Designing a minibinder against a Verrucomicrobiales nucleotidyltransferase family protein

A site built from β-strands and loops poses a mixed chemical problem. Its backbone groups and charged side chains need partners when water is displaced, while its nonpolar side chains need a surface that fits them. Here such a site belonged to a nucleotidyltransferase family protein from Verrucomicrobiales, and its partner was an 83-residue minibinder. All structures and binding outcomes were computed predictions, and none was checked by experiment.

Target sequence: MILSQELIHIVNAMANEGIAYAVCGGFAVGLHGYPRMTFDLDLLIQESDVGRFAAAVRPLGFDVVAGTFAFRRGTPQETRFWRVSKHDGPDHLVLDALLVTPVFEKVWQTRQRMEFDGHEVWVVSRDGLAIMKTLSGRAKDLADLKNLGILPGDEEQPEPV

Starting binder: SKMEEIIKLAEKLIKMGKKEIKEEKKDLSESERLLNKIRNMLENLKDPNLTYEKAEGPEPTTAREMLIVAQSWLEGAKIARDQ

Computed backbone of the complex, before any changes:
């Protein structure tokens, strides 16, 4: 499975079904100019579209459903995603549909178009990525924030002699 | 804790799944029982750091599919534990 080709297939399915979305996560960091190894695909969608999204990606082979996870339920930082996987022998690809919740409303409203490999792709903005990665706070997310210019990078500090 | 128990059981199901795939095992009833146990624990979990809802769709039927689902559950549980 080639991640960029899988994304193009998903994007075309979203356009064909009229499902609004925005690419986020590690692939979006790459689209903003800082490619790094990433093993999954993350799309931001409206919660009301989960059913249509699931139906649209199933013919693409995304049919191993893990379910919906919510973290920090009942707080302003609540996040929710629906997870499905596609597999081809020992290879598998995780696809997360992150759901627009109040914490992600600004991320949704600031999504932007980009061209990728001859296709129009909707992507969260750099500021939108900053919001999402600040909430997760993993080491790779902090590195992504530094690369995007949202956090000071090591190069902006005095270098050791 | 219930989260640590879910993590341990998901790790067990993953190990079973890898062995079942390698050995081309046909009787998956033990793995199916463990998968259903973990799902039930997730659905009844009273932890604000993680709420889980089973989505409608086909049940996993192969060792590969059960392994993939167990990996997803393990990742989610670890994220919630580390919050």

In the starting model, binder P48, T51 and E53 made backbone hydrogen bonds along the target stretch from T68 to R73. Binder L50, Y52, W73, I79 and A80 together covered target F69 and F71. From the binder's third helix, R64 and I68 lay against target H87, and E75 formed a salt bridge with target R83. Each round altered the working design, meaning the best so far, beginning with this one.

1. The Y52P variant was compared with the working design, and its predicted binding was judged far worse. In a binder loop, Y52 had rested against target A66, G67 and F69 and hydrogen-bonded to the A66 backbone. Proline only grazed target T68. Losing the aromatic ring and stiffening the loop probably outweighed a new contact between binder R64 and target G89. Tyrosine stayed.

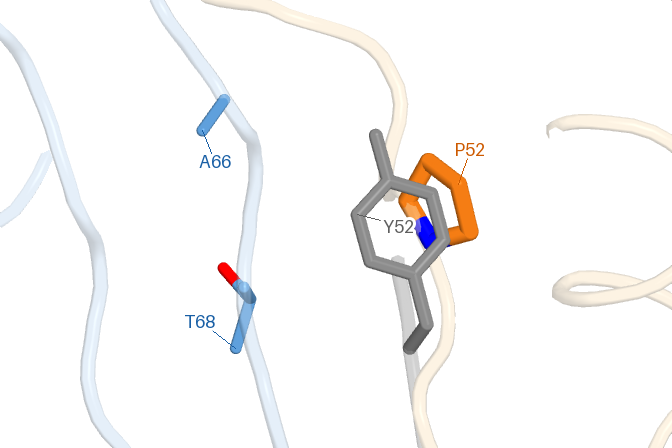
Y52P near target A66 and T68, with the old binder laid onto the new pose, the old side chain gray, the new one orange and target residues blue. Only one of the repeated predictions is pictured each time, with dashes for its possible hydrogen bonds; only those that persist from model to model count as bonds in the text.

2. With L50I and E75R together, the binder was predicted to bind far less strongly. Loop residue L50 had covered target F69 and F71, whereas isoleucine found no lasting contact. On the third helix, R75 put a positive charge beside target R83 and paired with target D96 instead. The binder shifted, and its P48 lost backbone bonds to target R72 and R73. Either substitution could have contributed, and neither was kept.

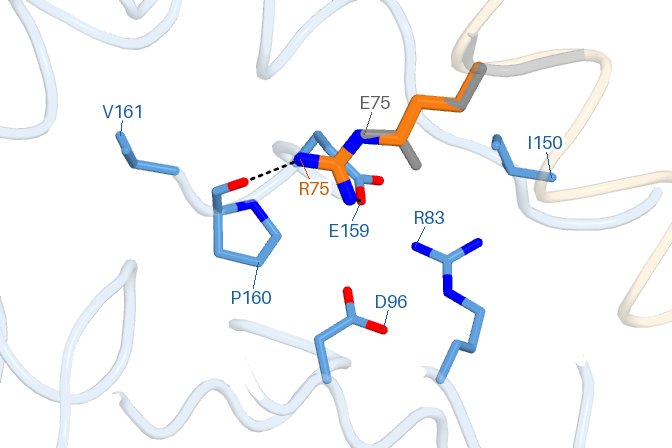
E75R with target residues including R83 and D96, the old binder laid onto the new pose.

3. The prediction marked E65Q with A80L as probably a much worse binder. Both sat on the third helix. Glutamine preserved the contact with target V64, but leucine scarcely reached target F71, against which alanine had fitted. Binder Y52 and R64 also lost packing on target A66 and P90, respectively. Leucine may have been too bulky, although the lost charge could also have mattered. The pair was dropped.

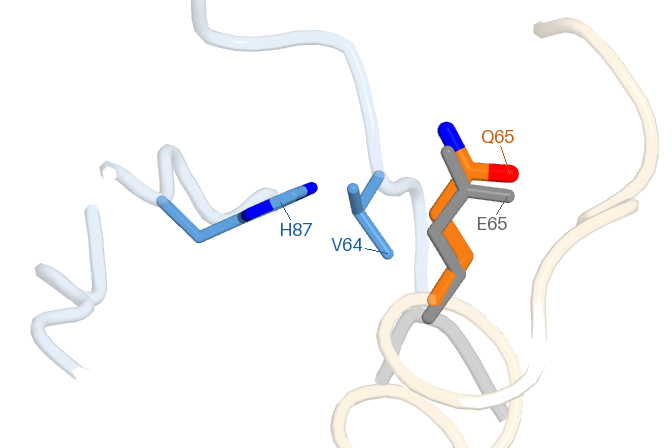
E65Q beside target V64 and H87.

4. Given V69D, the model expected greatly diminished binding. V69, on the third helix, had only brushed target V64 and V65, yet the variant could not be placed on the target with confidence. A plausible reason was the cost of stripping water from a carboxylate beside nonpolar side chains. Valine was retained.

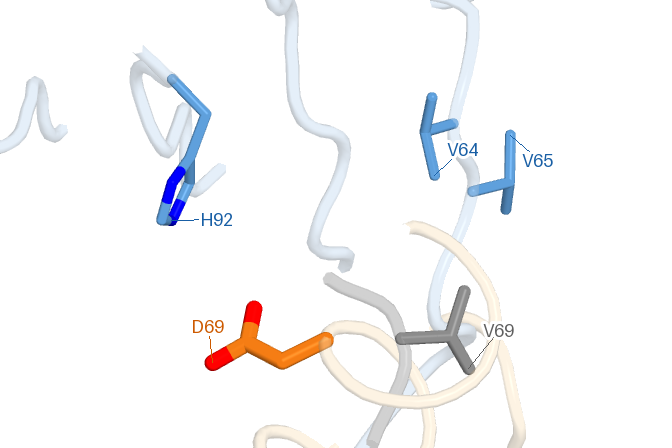
V69D laid onto the earlier design's pose, near target V64, V65 and H92.

5. According to the prediction, R64K made the binder no better or worse at holding the target. This third-helix arginine had lain against target H87 and P90 and hydrogen-bonded to the G89 backbone. Lysine kept the H87 contact and bonded to the P90 backbone instead, while binder P48 lost its bond to target R73. Another long, positive side chain apparently sufficed, but it was not adopted.

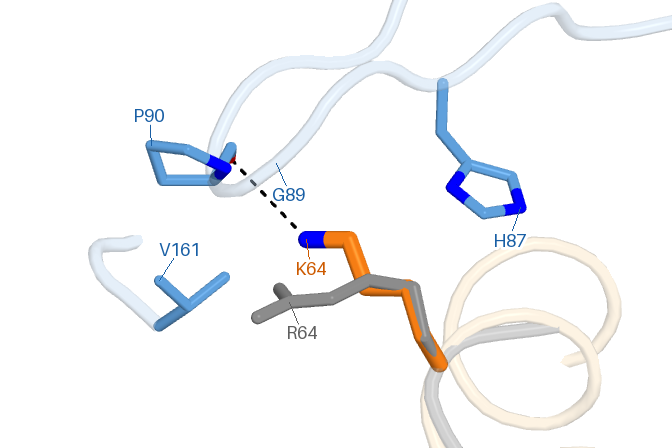
R64K near target H87, G89 and P90, the old binder laid onto the new pose.

6. Predicted binding strength for N49D with T51P seemed far lower than for the working design. Binder loop position 49 only skimmed target A70, F71 and R72 with either side chain. P51 touched target A70 and R73 but lacked threonine's backbone hydrogen bond to A70. Proline has no amide hydrogen to donate, which offered a likely explanation, though N49D could not be cleared. Both were discarded.

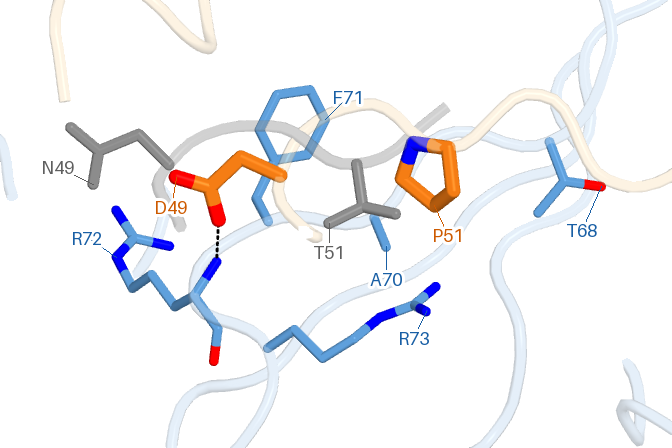
T51P and N49D alongside target T68, A70, F71, R72 and R73.

7. Set against the working design, T51V with Q83N was judged about equivalent in predicted binding. Valine kept both the backbone bond to target A70 and the packing on target R73, suggesting that this loop position did not need threonine's hydroxyl. At the binder's C-terminus, asparagine made only glancing contact with target R72, as glutamine had. Neither was carried forward.

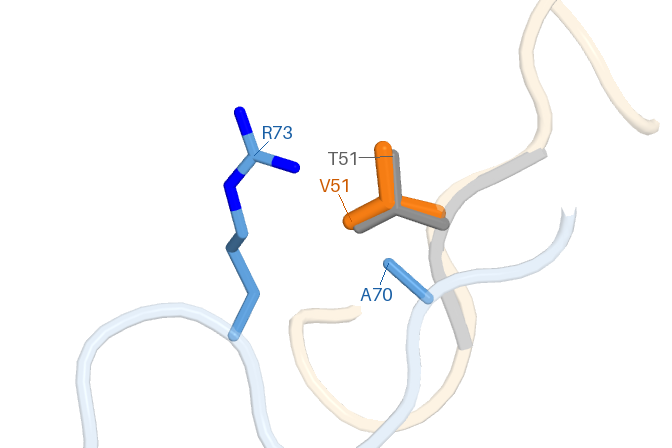
T51V beside target A70 and R73.

8. With Y52H and G76W, the binder was predicted to bind about as strongly as the working design. Histidine kept the loop's contact with target F69 but gave up A66 and G67. On the third helix, where glycine had hardly reached the target, tryptophan lay against its A66, F69, F71 and R83. Binder L42 also gained contact with target F69, and binder S72 a hydrogen bond to target R83. Gains may have offset losses, and the working design stood.

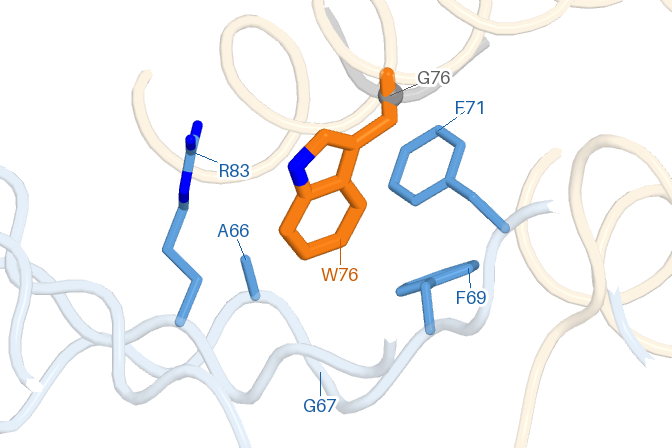
G76W among target A66, G67, F69, F71 and R83.

9. The prediction marked P48V as probably a neutral change. At this second-helix position, valine preserved the backbone bonds to target R72 and R73 and added packing against R73. The proline ring was apparently dispensable, and the extra contact brought no evident benefit. The substitution was left out.

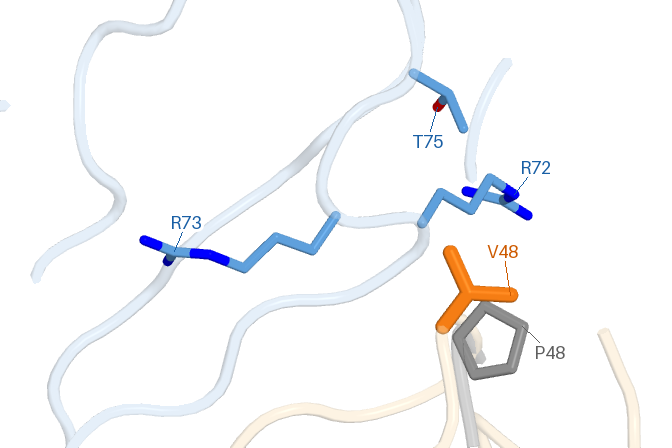
P48V near target R72, R73 and T75.

10. Given E75R alone, the model expected diminished binding. The third helix lost its salt bridge to target R83, and arginine lay against that like charge. A new bridge to target D40 apparently did not compensate, so glutamate stayed. The loss was smaller than in round 2, suggesting that L50I had added harm there.

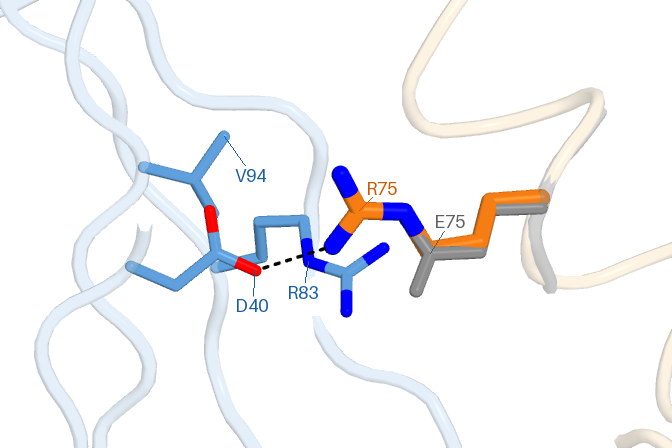
E75R with target D40, R83 and V94.

11. According to the prediction, L28I left the binder's hold on the target about the same. Neither side chain at this loop position made a persistent target contact, which fitted the outcome. Binder R64 lost its packing on target P90 at no apparent cost. Leucine was retained.

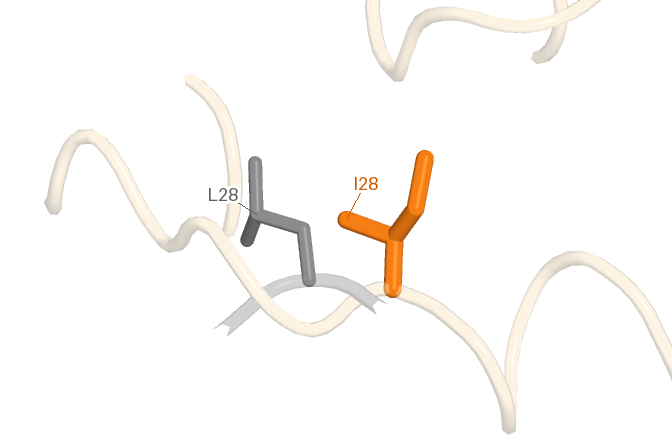
L28I, with no target residue close enough to be drawn.

12. Computed binding strength for E53G with S72W seemed far lower, and no reliable bound arrangement emerged. In the binder's strand, E53 had made a backbone bond to target T68 and a salt bridge to target R80. On the third helix, S72 had lightly touched target A66, F69 and R83. Glycine removed the charge and may have loosened the strand, while tryptophan may have crowded the interface. These effects could not be separated, and both substitutions were dropped.

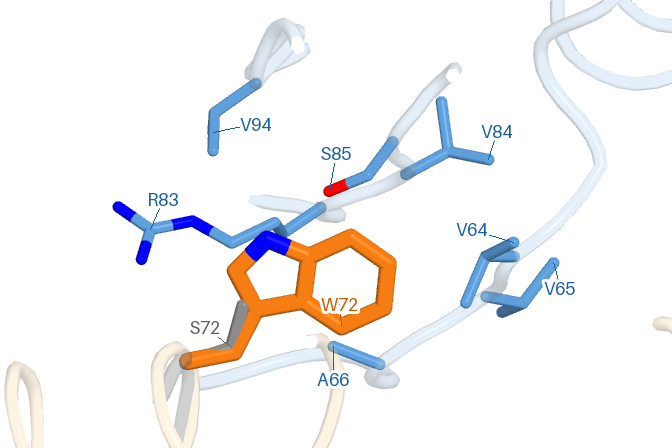
S72W laid onto the earlier design's pose, near target residues including A66, R83 and S85.

13. R64Y with V69F was weighed against the working design, and its predicted binding was judged far worse. The third helix lost the arginine that had engaged target H87, G89 and P90, and gained a large ring where valine had just reached target V64 and V65. Poor fit of either aromatic was plausible, but the modelled placement was too uncertain to show it. Neither was kept.

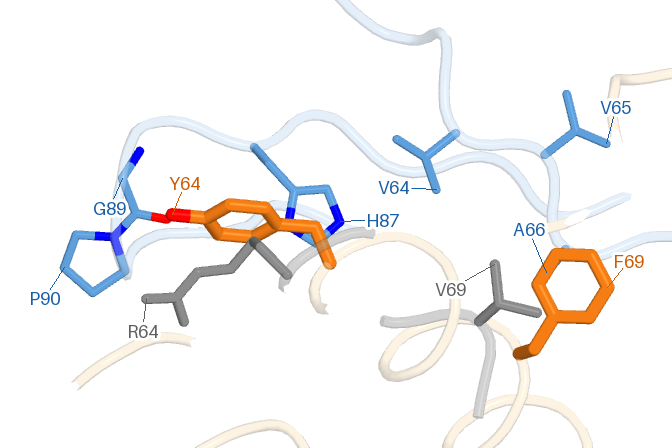
R64Y and V69F with target V64, V65, A66, H87, G89 and P90.

14. With A55V, the binder was predicted to bind more strongly than the working design. In the binder's strand, alanine had only skimmed target V65, G67 and W82. Valine formed a backbone bond with target T68 and nestled against T68 and R73. The pose shifted, so that binder E53 now paired with target A70 and binder Y52 reached target F71 and F81. In exchange, binder L50 left target F69 and F71, and binder P48 lost its bond to target R73. Valine's β-branched side chain favors extended backbone and may have stabilized this new strand alignment. The variant became the working design.

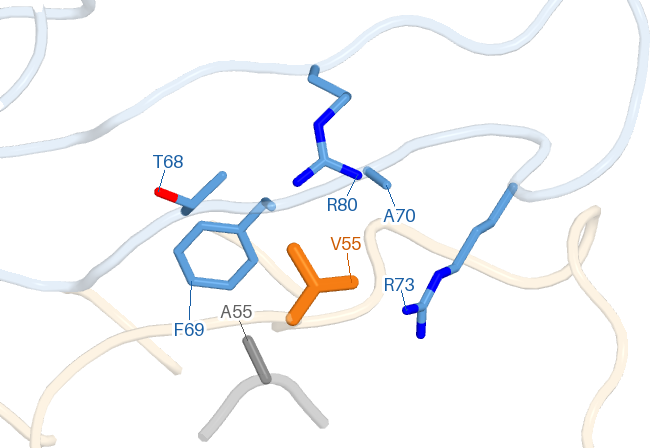
A55V near target T68, F69, A70, R73 and R80, the old binder laid onto the new pose.

15. The prediction marked E53K with K54P as probably a much worse binder. In the strand, K53 kept the backbone bond to target A70 but lost glutamate's salt bridge to target R73. Binder K54 had bonded to the target A66 backbone and rested on F69, whereas proline merely brushed target T68 and F69. Charge reversal and a proline within the strand were both plausible causes. The pair was rejected.

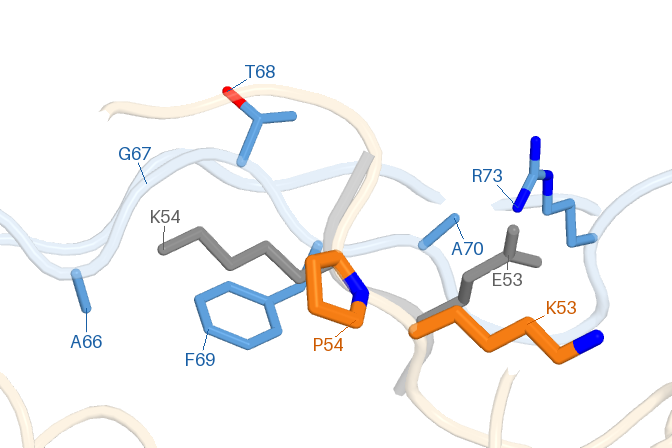
K54P and E53K alongside target A66, G67, T68, F69, A70 and R73.

16. Given E53L and E56T, the model expected diminished binding. Leucine lost the salt bridge to target R73, lay against target T68 and F69, and moved its backbone bond from A70 to T68. Farther along the strand, T56 lost glutamate's backbone bond to target T68 and only grazed V65 and W82. Binder L50 returned to target F69 and F71, while binder Y52 left F71 and F81. This resembled the starting pose, suggesting that one or both glutamates supported the newer alignment. Both glutamates stayed.

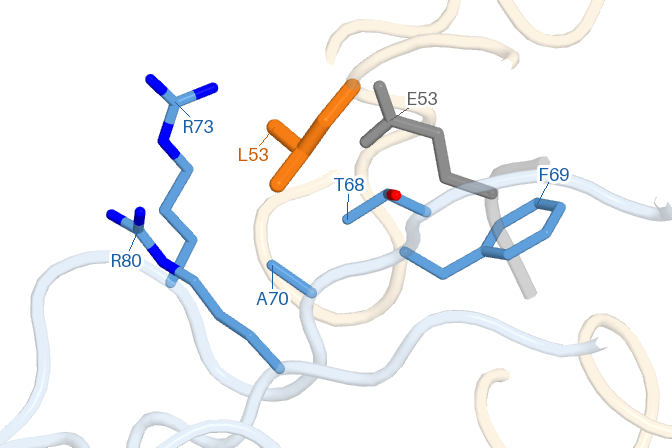
E53L near target T68, F69, A70, R73 and R80, the old binder laid onto the new pose.

17. According to the prediction, M16E with P48D made the binder better at holding the target. Position 16, on the first helix, had no stable target contact before or after. On the second helix, P48 had bonded to the target R72 backbone and touched R72 and R73, whereas aspartate made no lasting contact. The contacts did not explain the gain, and neither substitution could be credited alone. Both were carried forward.

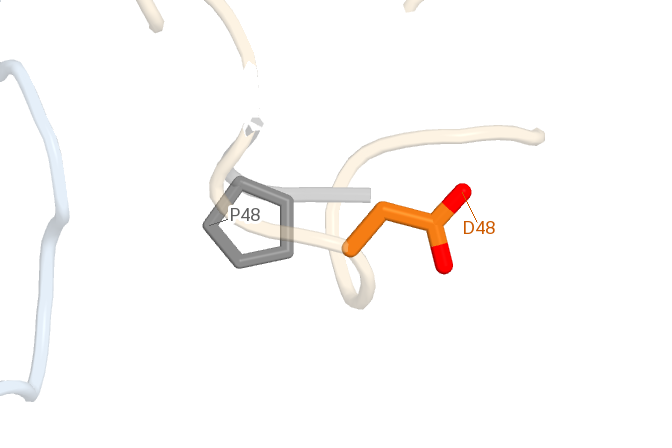
P48D, the old binder laid onto the new pose, with no target residue close enough to be drawn.

The best design overall carried M16E, P48D and A55V. It was predicted to bind better than the start, with a confidently modelled interface.

Final binder: SKMEEIIKLAEKLIKEGKKEIKEEKKDLSESERLLNKIRNMLENLKDDNLTYEKVEGPEPTTAREMLIVAQSWLEGAKIARDQ

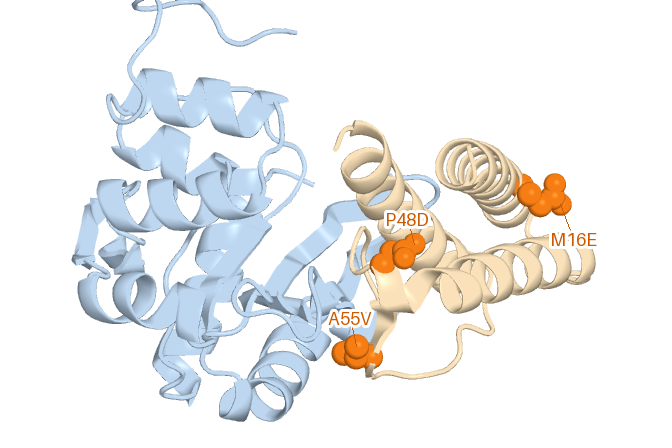
The whole final complex, with the target pale blue, the binder pale orange and the side chains changed by M16E, P48D and A55V as orange spheres.

The predictions favored a binder whose strand, from E53 to E56, paired with the backbone of target T68 and A70. In the preferred alignment, the binder offered a β-branched valine at 55, an acid at 53 facing target R73, and an aromatic ring at 52 over target F69, F71 and F81. On the third helix, they favored an acid at 75 facing target R83 and R138, and a long, positive side chain at 64 near target H87. Nonpolar binder I68 and V69 covered target A66, and binder I79 covered target F71. Acids at binder positions 16 and 48 were favored as a pair, for reasons that remained unclear.

The clearest things to avoid in the binder were proline at 52, aspartate at 69 and arginine at 75. With less certainty, because they came in pairs, the predictions also disfavored proline at 51 or 54, isoleucine at 50, loss of the glutamate at 53, and bulky replacements at 64, 69, 72 or 80.